# Side-chain replacements in a minibinder against a cobalamin biosynthesis protein

The target was a cobalamin biosynthesis protein from Clostridiaceae.

Target sequence: MPKILILGIGCRKNTSVTAIKDGVTRVLKEHNISSLAIAGCASIDLKKEEKGLCEFARDTGVPFYTYPAEILAGIQGDFTSSSFVKQITGVDNVCERAALCCVKELGGGKLIIKKEAAAGVTVAAAVLDWKVMI

Starting binder: HEFDDLKFLKKALKIASDDSLSDEEMRENVLKQQEKDADEFIEKLKREGISEEKIEKVRKQFARMRKFLRVMTKHPKEFKSFLKRRIEEIELAQ

Structure prediction before any mutation:
């Protein structure tokens, strides 16, 4: 069944679009998901002008959504636990929370890829629950 | 019973590709098309004797689809790209 995916992406300041694309490609390939499934990407408001993320969204042809930290902190879900690495990088659970926040605003969905690190970025994915059948 | 996503998506792509429409007209026409196709599907279910309980689940599914369309059509270029990629993905799976 074809999927409709929202990617949550965490990265350090000034991470290149090449690294972001590489990380996304590796994660999706590991999960046997086509890049055609990507319908948007999401992050935290602090990253709204992060060049690599903006370029990734533009090159992929999808909207880039961002959310305030307090909204992401308050969203309910089964998220990967924070660690001392979060203090250093600031990216651990943002990617999961942003992906889930986005699909909820888009009509509902669920996380299908918990945070995975690849090529120096973290990637999570949520799928939209769009199918109409009985 | 399954709603024919591919048929709807092709209609939506035709609307999104119509250069005579403003972005707002495109958005309105896509939403109207989804509502029309949803109403037709639900009327078919009623004629086939499907319970109102199951029809209400279908209405909720169409409401989620409509919510997605309301957001995505605010991004006309990205929406058109989404339609093309989604159609391609579905056709490859057939």
């Amino acid at each position: 069944m074809p999927k409709i995916l929202i990617l949550g992406i965490g990265c350090r300041k000034n991470t290149s679009v090449t690294a972001i694309k590489d990380g996304v490609t590796r994660v999706l390939k590991e999960h046997n998901i086509s890049s055609l499934a990507i319908a948007g990407c999401a992050s935290i408001d602090l990253k709204k002008e992060e060049k690599g993320l903006c370029e990734f969204a533009r090159d992929t042809g999808v909207p880039f959504y961002t959310y305030p930290a307090e909204i992401l902190a308050g969203i309910q879900g089964d998220f990967t636990s924070s660690s001392f690495v979060k203090q250093i990088t600031g990216v651990d659970n943002v990617c999961e929370r942003a992906a889930l926040c986005c699909v909820k605003e888009l009509g509902g969905g669920k996380l299908i890829i918990k945070k995975e690190a690849a090529a120096g970025v973290t990637v999570a994915a949520a799928v939209l629950d769009w199918k109409v059948m009985i | 019973h399954e709603f024919d996503d591919l048929k709807f998506l092709k209609k939506a792509l035709k609307i999104a590709s119509d250069d005579s429409l403003s972005d707002e007209e495109m958005r309105e026409n896509v939403l109207k098309q989804q509502e029309k196709d949803a109403d037709e599907f639900i009327e078919k279910l009623k004629r086939e004797g499907i319970s109102e309980e199951k029809i209400e689940k279908v209405r909720k599914q169409f409401a989620r689809m409509r919510k997605f369309l309301r957001v995505m059509t605010k991004h006309p270029k990205e929406f058109k790209s989404f339609l093309k990629r989604r159609i391609e993905e579905i056709e490859l799976a057939q």

All structures and outcomes described here were computed rather than measured.

## R to K at position 64 and F to N at position 82

The first candidate made two replacements in the starting binder, which served as the parent, meaning the best design so far. R64, in helix 3, touched target G107 and held target D129 by a salt bridge and a backbone hydrogen bond. F82, in helix 4, packed against target I4, A39 and W130.

The predicted interface was far less stable, with no reliable pose. Lysine kept the charge whereas asparagine gave up a hydrophobic ring, but this pair alone could not assign blame.

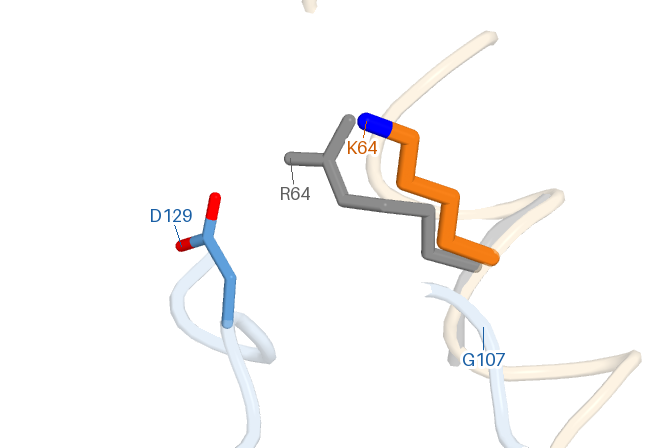
R to K at position 64, overlaid on the parent's pose near target G107 and D129, with the old side chain gray, the new one orange and target residues blue. The close-ups each come from a single predicted structure, whose polar contacts are dashed; the description keeps to bonds found in a majority of the models.

## R to M at position 85

R85, in helix 4, lay against target L36 and hydrogen-bonded to the backbone of I38.

Predicted affinity sank far below the parent's, and the binder could not be placed with confidence. Methionine's side chain cannot donate a hydrogen bond, which probably mattered here.

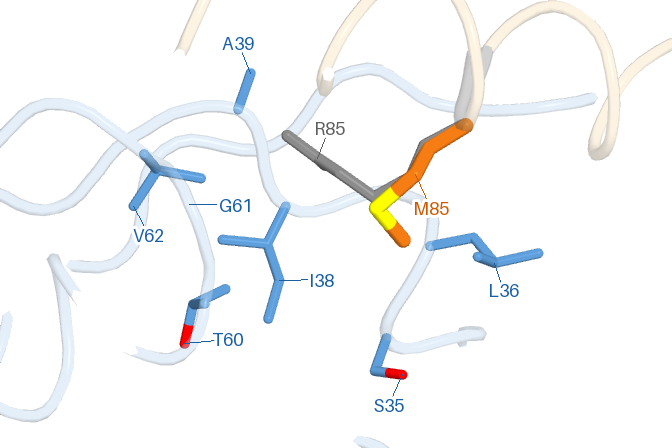
R to M at position 85, overlaid on the parent's pose near target L36 and I38.

## R to E at position 86

The neighbouring R86 packed against target P2 and I4 and hydrogen-bonded to the backbone of P2 and K3.

With glutamate in place, modelled binding fell sharply, leaving no dependable pose. Backbone carbonyls need donors, so a carboxylate was probably a poor partner.

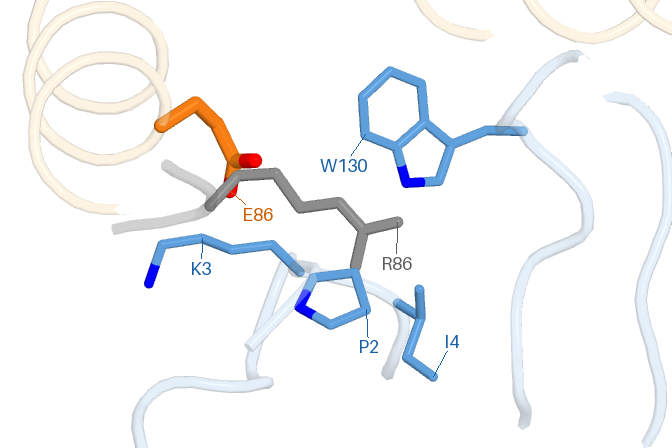
R to E at position 86, with target P2, K3 and I4.

## F to L at position 3

F3, in the binder's N-terminal loop, rested on target V132 and shared a backbone hydrogen bond with it.

The computed interface was worse than the parent's. Leucine kept both interactions, but binder F82 lost touch with target W130. The smaller side chain may have supported the surrounding packing less well.

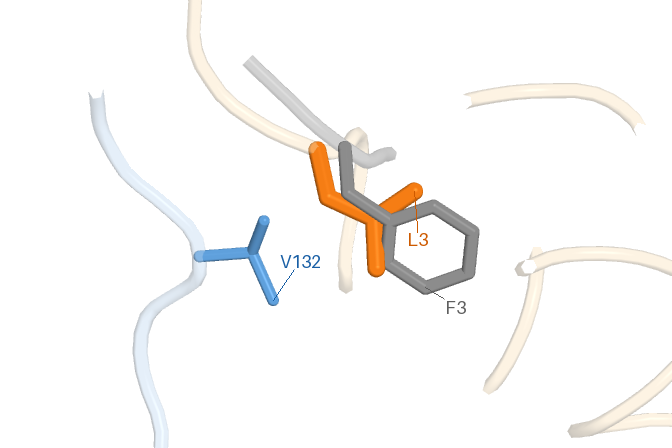
F to L at position 3, with target V132.

## E to M at position 88 and I to V at position 90

In helix 4, E88 touched target L36 and I90 touched target P2.

The modelled interface was about as stable as before. Both new residues kept those partners. Binder L9 gained contact with target W130, and binder K54 and V58 with target I134, without evident benefit.

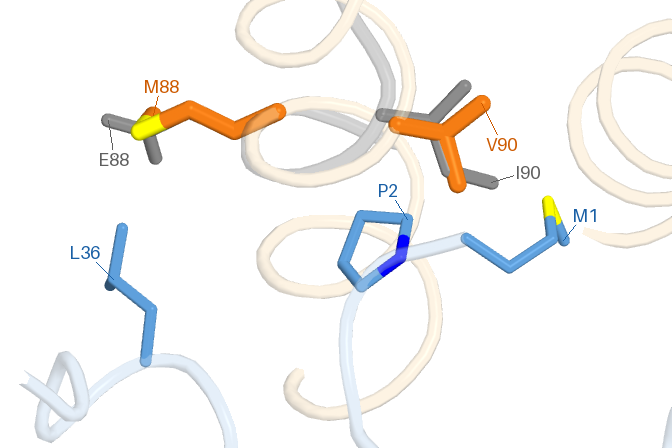
E to M at position 88 and I to V at position 90, with target P2 and L36.

## R to K at position 64

This candidate changed only R64, the partner of target G107 and D129.

Its predicted affinity stayed roughly level with the parent's. Lysine kept the salt bridge and the G107 contact, lost the backbone hydrogen bond and reached target W130, which binder F82 no longer touched. This tolerance suggested that asparagine at 82 had caused the first candidate's decline.

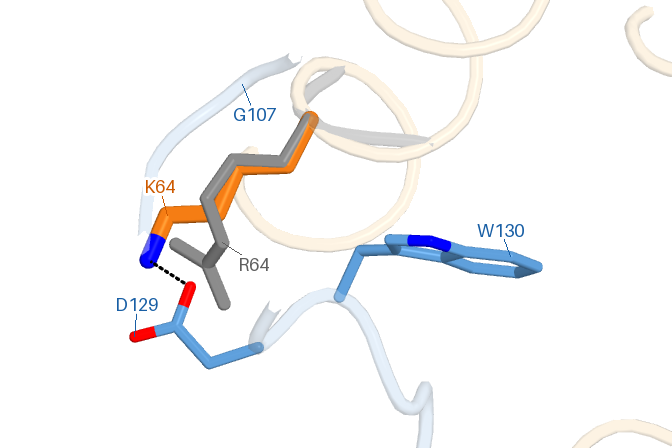
R to K at position 64, with target G107, D129 and W130.

## E to D at position 2 and V to F at position 58

E2, in the N-terminal loop, packed against target K131 and M133 and formed a salt bridge with K131. V58, in helix 3, only grazed target V132 and I134.

With both replacements, predicted binding dropped steeply and no trustworthy pose emerged. The shorter acid may have reached K131 poorly, or the ring may have crowded the target's tail; neither was tested alone.

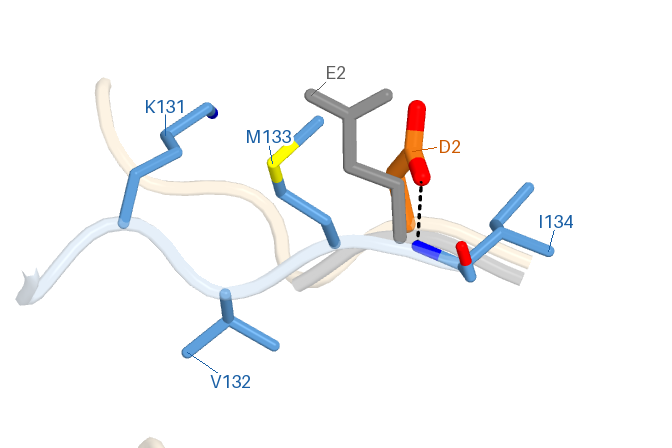
E to D at position 2, with target K131 and M133.

## H to F at position 75 and E to K at position 88

H75, in the loop between helices 3 and 4, rested on target P63. E88 lay against target L36.

The computed interface was better than the parent's, and this candidate became the new parent. F75 touched both P63 and Y65, while K88 kept the L36 contact. A nonpolar ring plausibly suited the proline and tyrosine surface, but the charge reversal could also have contributed.

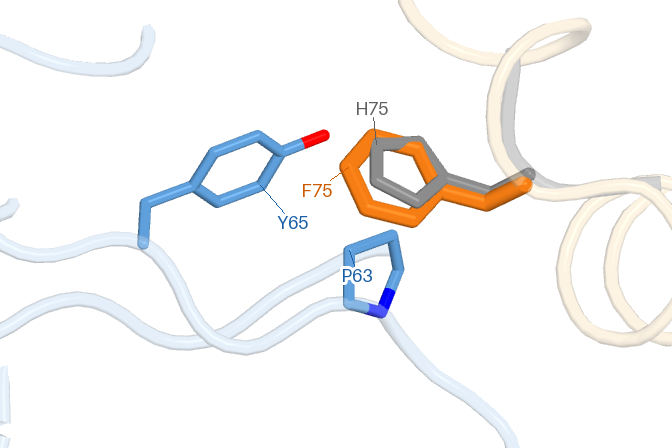
H to F at position 75, with target P63 and Y65.

## S to A at position 81

S81, in helix 4, made only glancing contact with target T60 and G61.

Predicted stability of the interface was essentially unchanged. Alanine merely brushed G61, so the hydroxyl apparently contributed little.

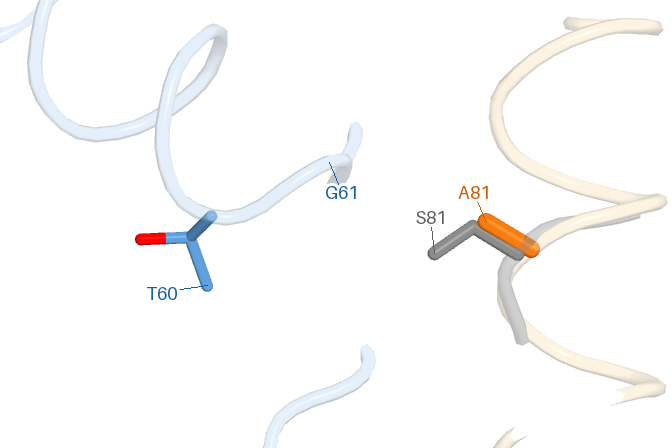
S to A at position 81, with target T60 and G61.

## F to Y at positions 41 and 82

F41, in helix 2, hardly reached target V132, whereas F82 sat against target I4, A39 and W130.

Expected affinity fell far below the parent's, with no credible pose. Either added hydroxyl might have disturbed nonpolar packing.

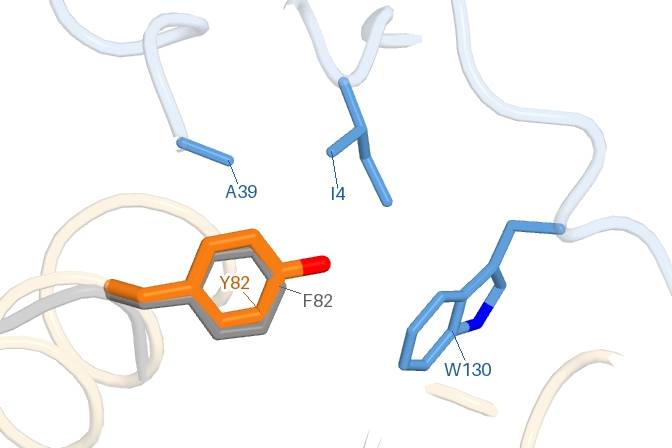
F to Y at position 82, overlaid on the parent's pose near target I4, A39 and W130.

## V to Y at position 71

V71, in helix 3, packed against target Y65 and L106.

With tyrosine there, modelled binding fell greatly. Y71 kept only L106, and binder F75 also lost target Y65, although binder R86 gained a hydrogen bond to the backbone of target K3. The large side chain probably disrupted the fit around Y65.

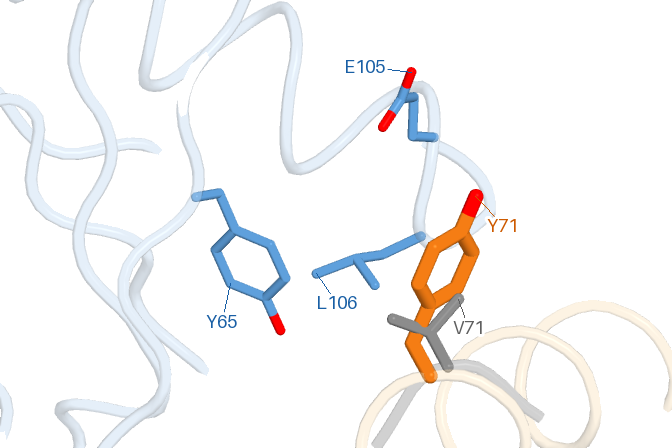
V to Y at position 71, with target Y65 and L106.

## F to Y at position 68

F68, in helix 3, nestled against target L106, L128 and W130.

The computed interface was far worse than the parent's, and the pose was uncertain. Burying a hydroxyl among these hydrophobic residues was likely costly.

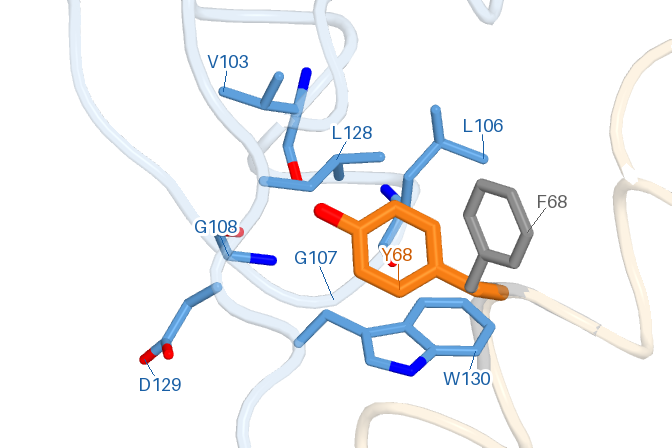
F to Y at position 68, overlaid on the parent's pose near target L106, L128 and W130.

## F to Y at position 82

Here the ring against target I4, A39 and W130 gained a hydroxyl, with binder F41 left intact.

The predicted interface was much less stable and had no reliable pose. This replacement was therefore sufficient to account for the earlier double-tyrosine result. Together with the asparagine candidate, it suggested that the site disfavored polar groups.

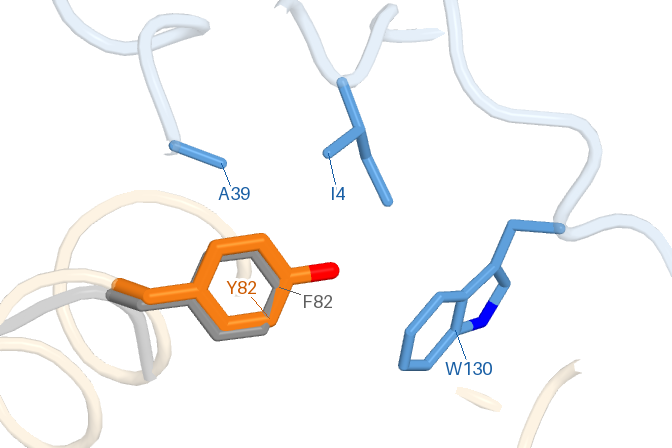
F to Y at position 82 alone, overlaid on the parent's pose near target I4, A39 and W130.

## V to H at position 71 and R to D at position 85

V71 touched target Y65 and L106, while R85 touched target L36 and bonded to the backbone of I38.

Predicted affinity sank far below the parent's, without a convincing pose. Histidine added bulk and polarity, and aspartate, like methionine before it, removed a donor. Either could have been responsible.

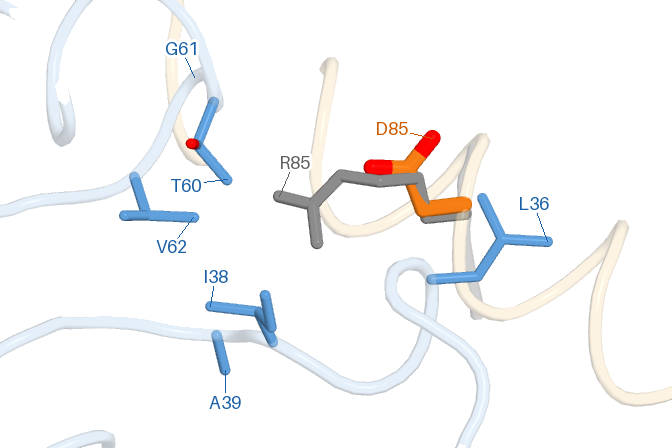
R to D at position 85, with target L36 and I38.

## V to F at position 71

This candidate put a ring without a hydroxyl where valine had met target Y65 and L106.

Modelled binding fell, though less than with tyrosine. F71 retained both partners, so the contacts did not explain the loss. Every ring tried here accompanied a decline, suggesting limited room.

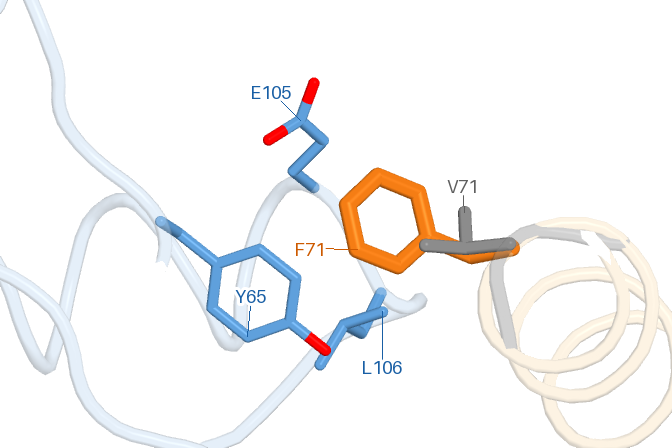
V to F at position 71, with target Y65 and L106.

## K to R at position 67 and A to L at position 93

K67, in helix 3, lay against target L106 and G107. A93, in helix 4, touched target P2.

The computed interface was about equal to the parent's. Both residues kept their partners, and R67 added a hydrogen bond to the backbone of target E105. An extra bond thus did not guarantee a gain.

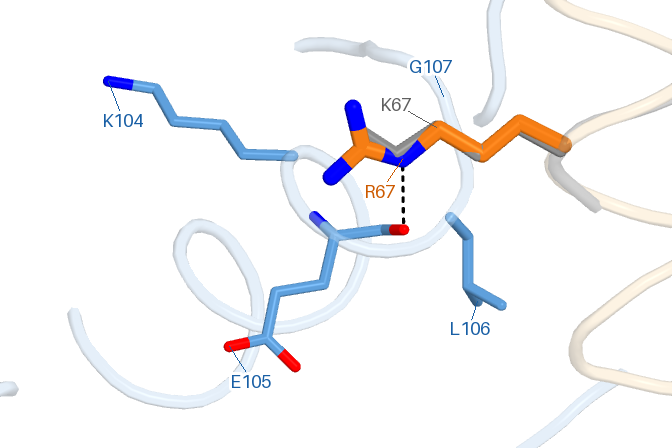
K to R at position 67, with target E105, L106 and G107.

## E to Q at position 89

E89, in helix 4, packed against target P2, L36 and A37.

The predicted interface was more stable, and the replacement was kept. Q89 retained P2 and L36, lost A37 and hydrogen-bonded to the backbone of target K3. An amide can donate to a carbonyl where a carboxylate cannot, which probably explained the gain.

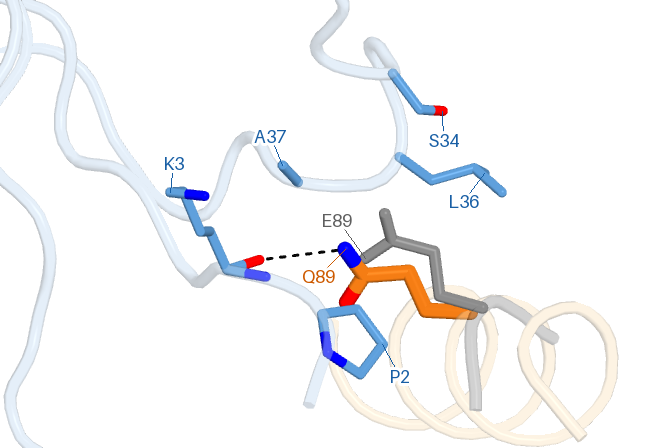
E to Q at position 89, with target P2, K3, L36 and A37.

## The final design

The last candidate was the best overall, with a confidently modelled interface predicted to be far better than the starting one. It carried H to F at position 75, E to K at position 88 and E to Q at position 89.

Final binder: HEFDDLKFLKKALKIASDDSLSDEEMRENVLKQQEKDADEFIEKLKREGISEEKIEKVRKQFARMRKFLRVMTKFPKEFKSFLKRRIKQIELAQ

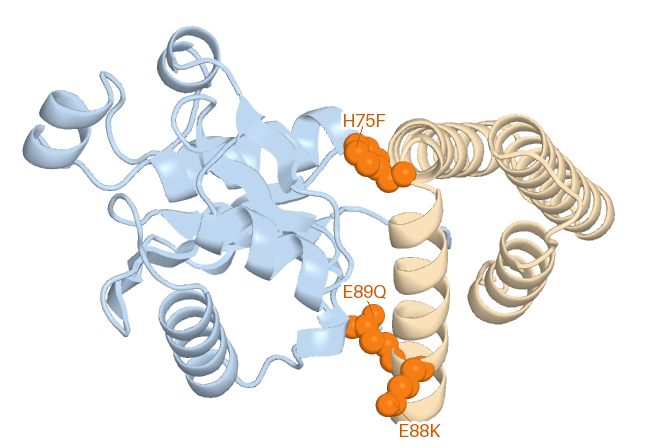
The final complex, with the target pale blue, the binder pale orange and the replaced side chains as orange spheres.

## What the predictions favored

The predictions favored nonpolar packing from binder F68 against target L106, L128 and W130, and from binder F82 against target I4 and A39. They preferred compact valine at 71 beside target Y65, and phenylalanine over leucine at 3, where the binder's N-terminus paired with the target's tail. F75 against target P63 and Y65 was favored together with K88.

They also favored hydrogen-bond donors along helix 4: R85 for the backbone of target I38 and T60, R86 for that of P2, and Q89 for that of K3. Binder positions 64, 67, 81, 88, 90 and 93 tolerated the replacements tried there, apart from the pairing with asparagine at 82. The changes to avoid, by these predictions, were hydroxyls on the rings at 68 and 82, bulky rings at 71, and loss of the arginines at 85 and 86.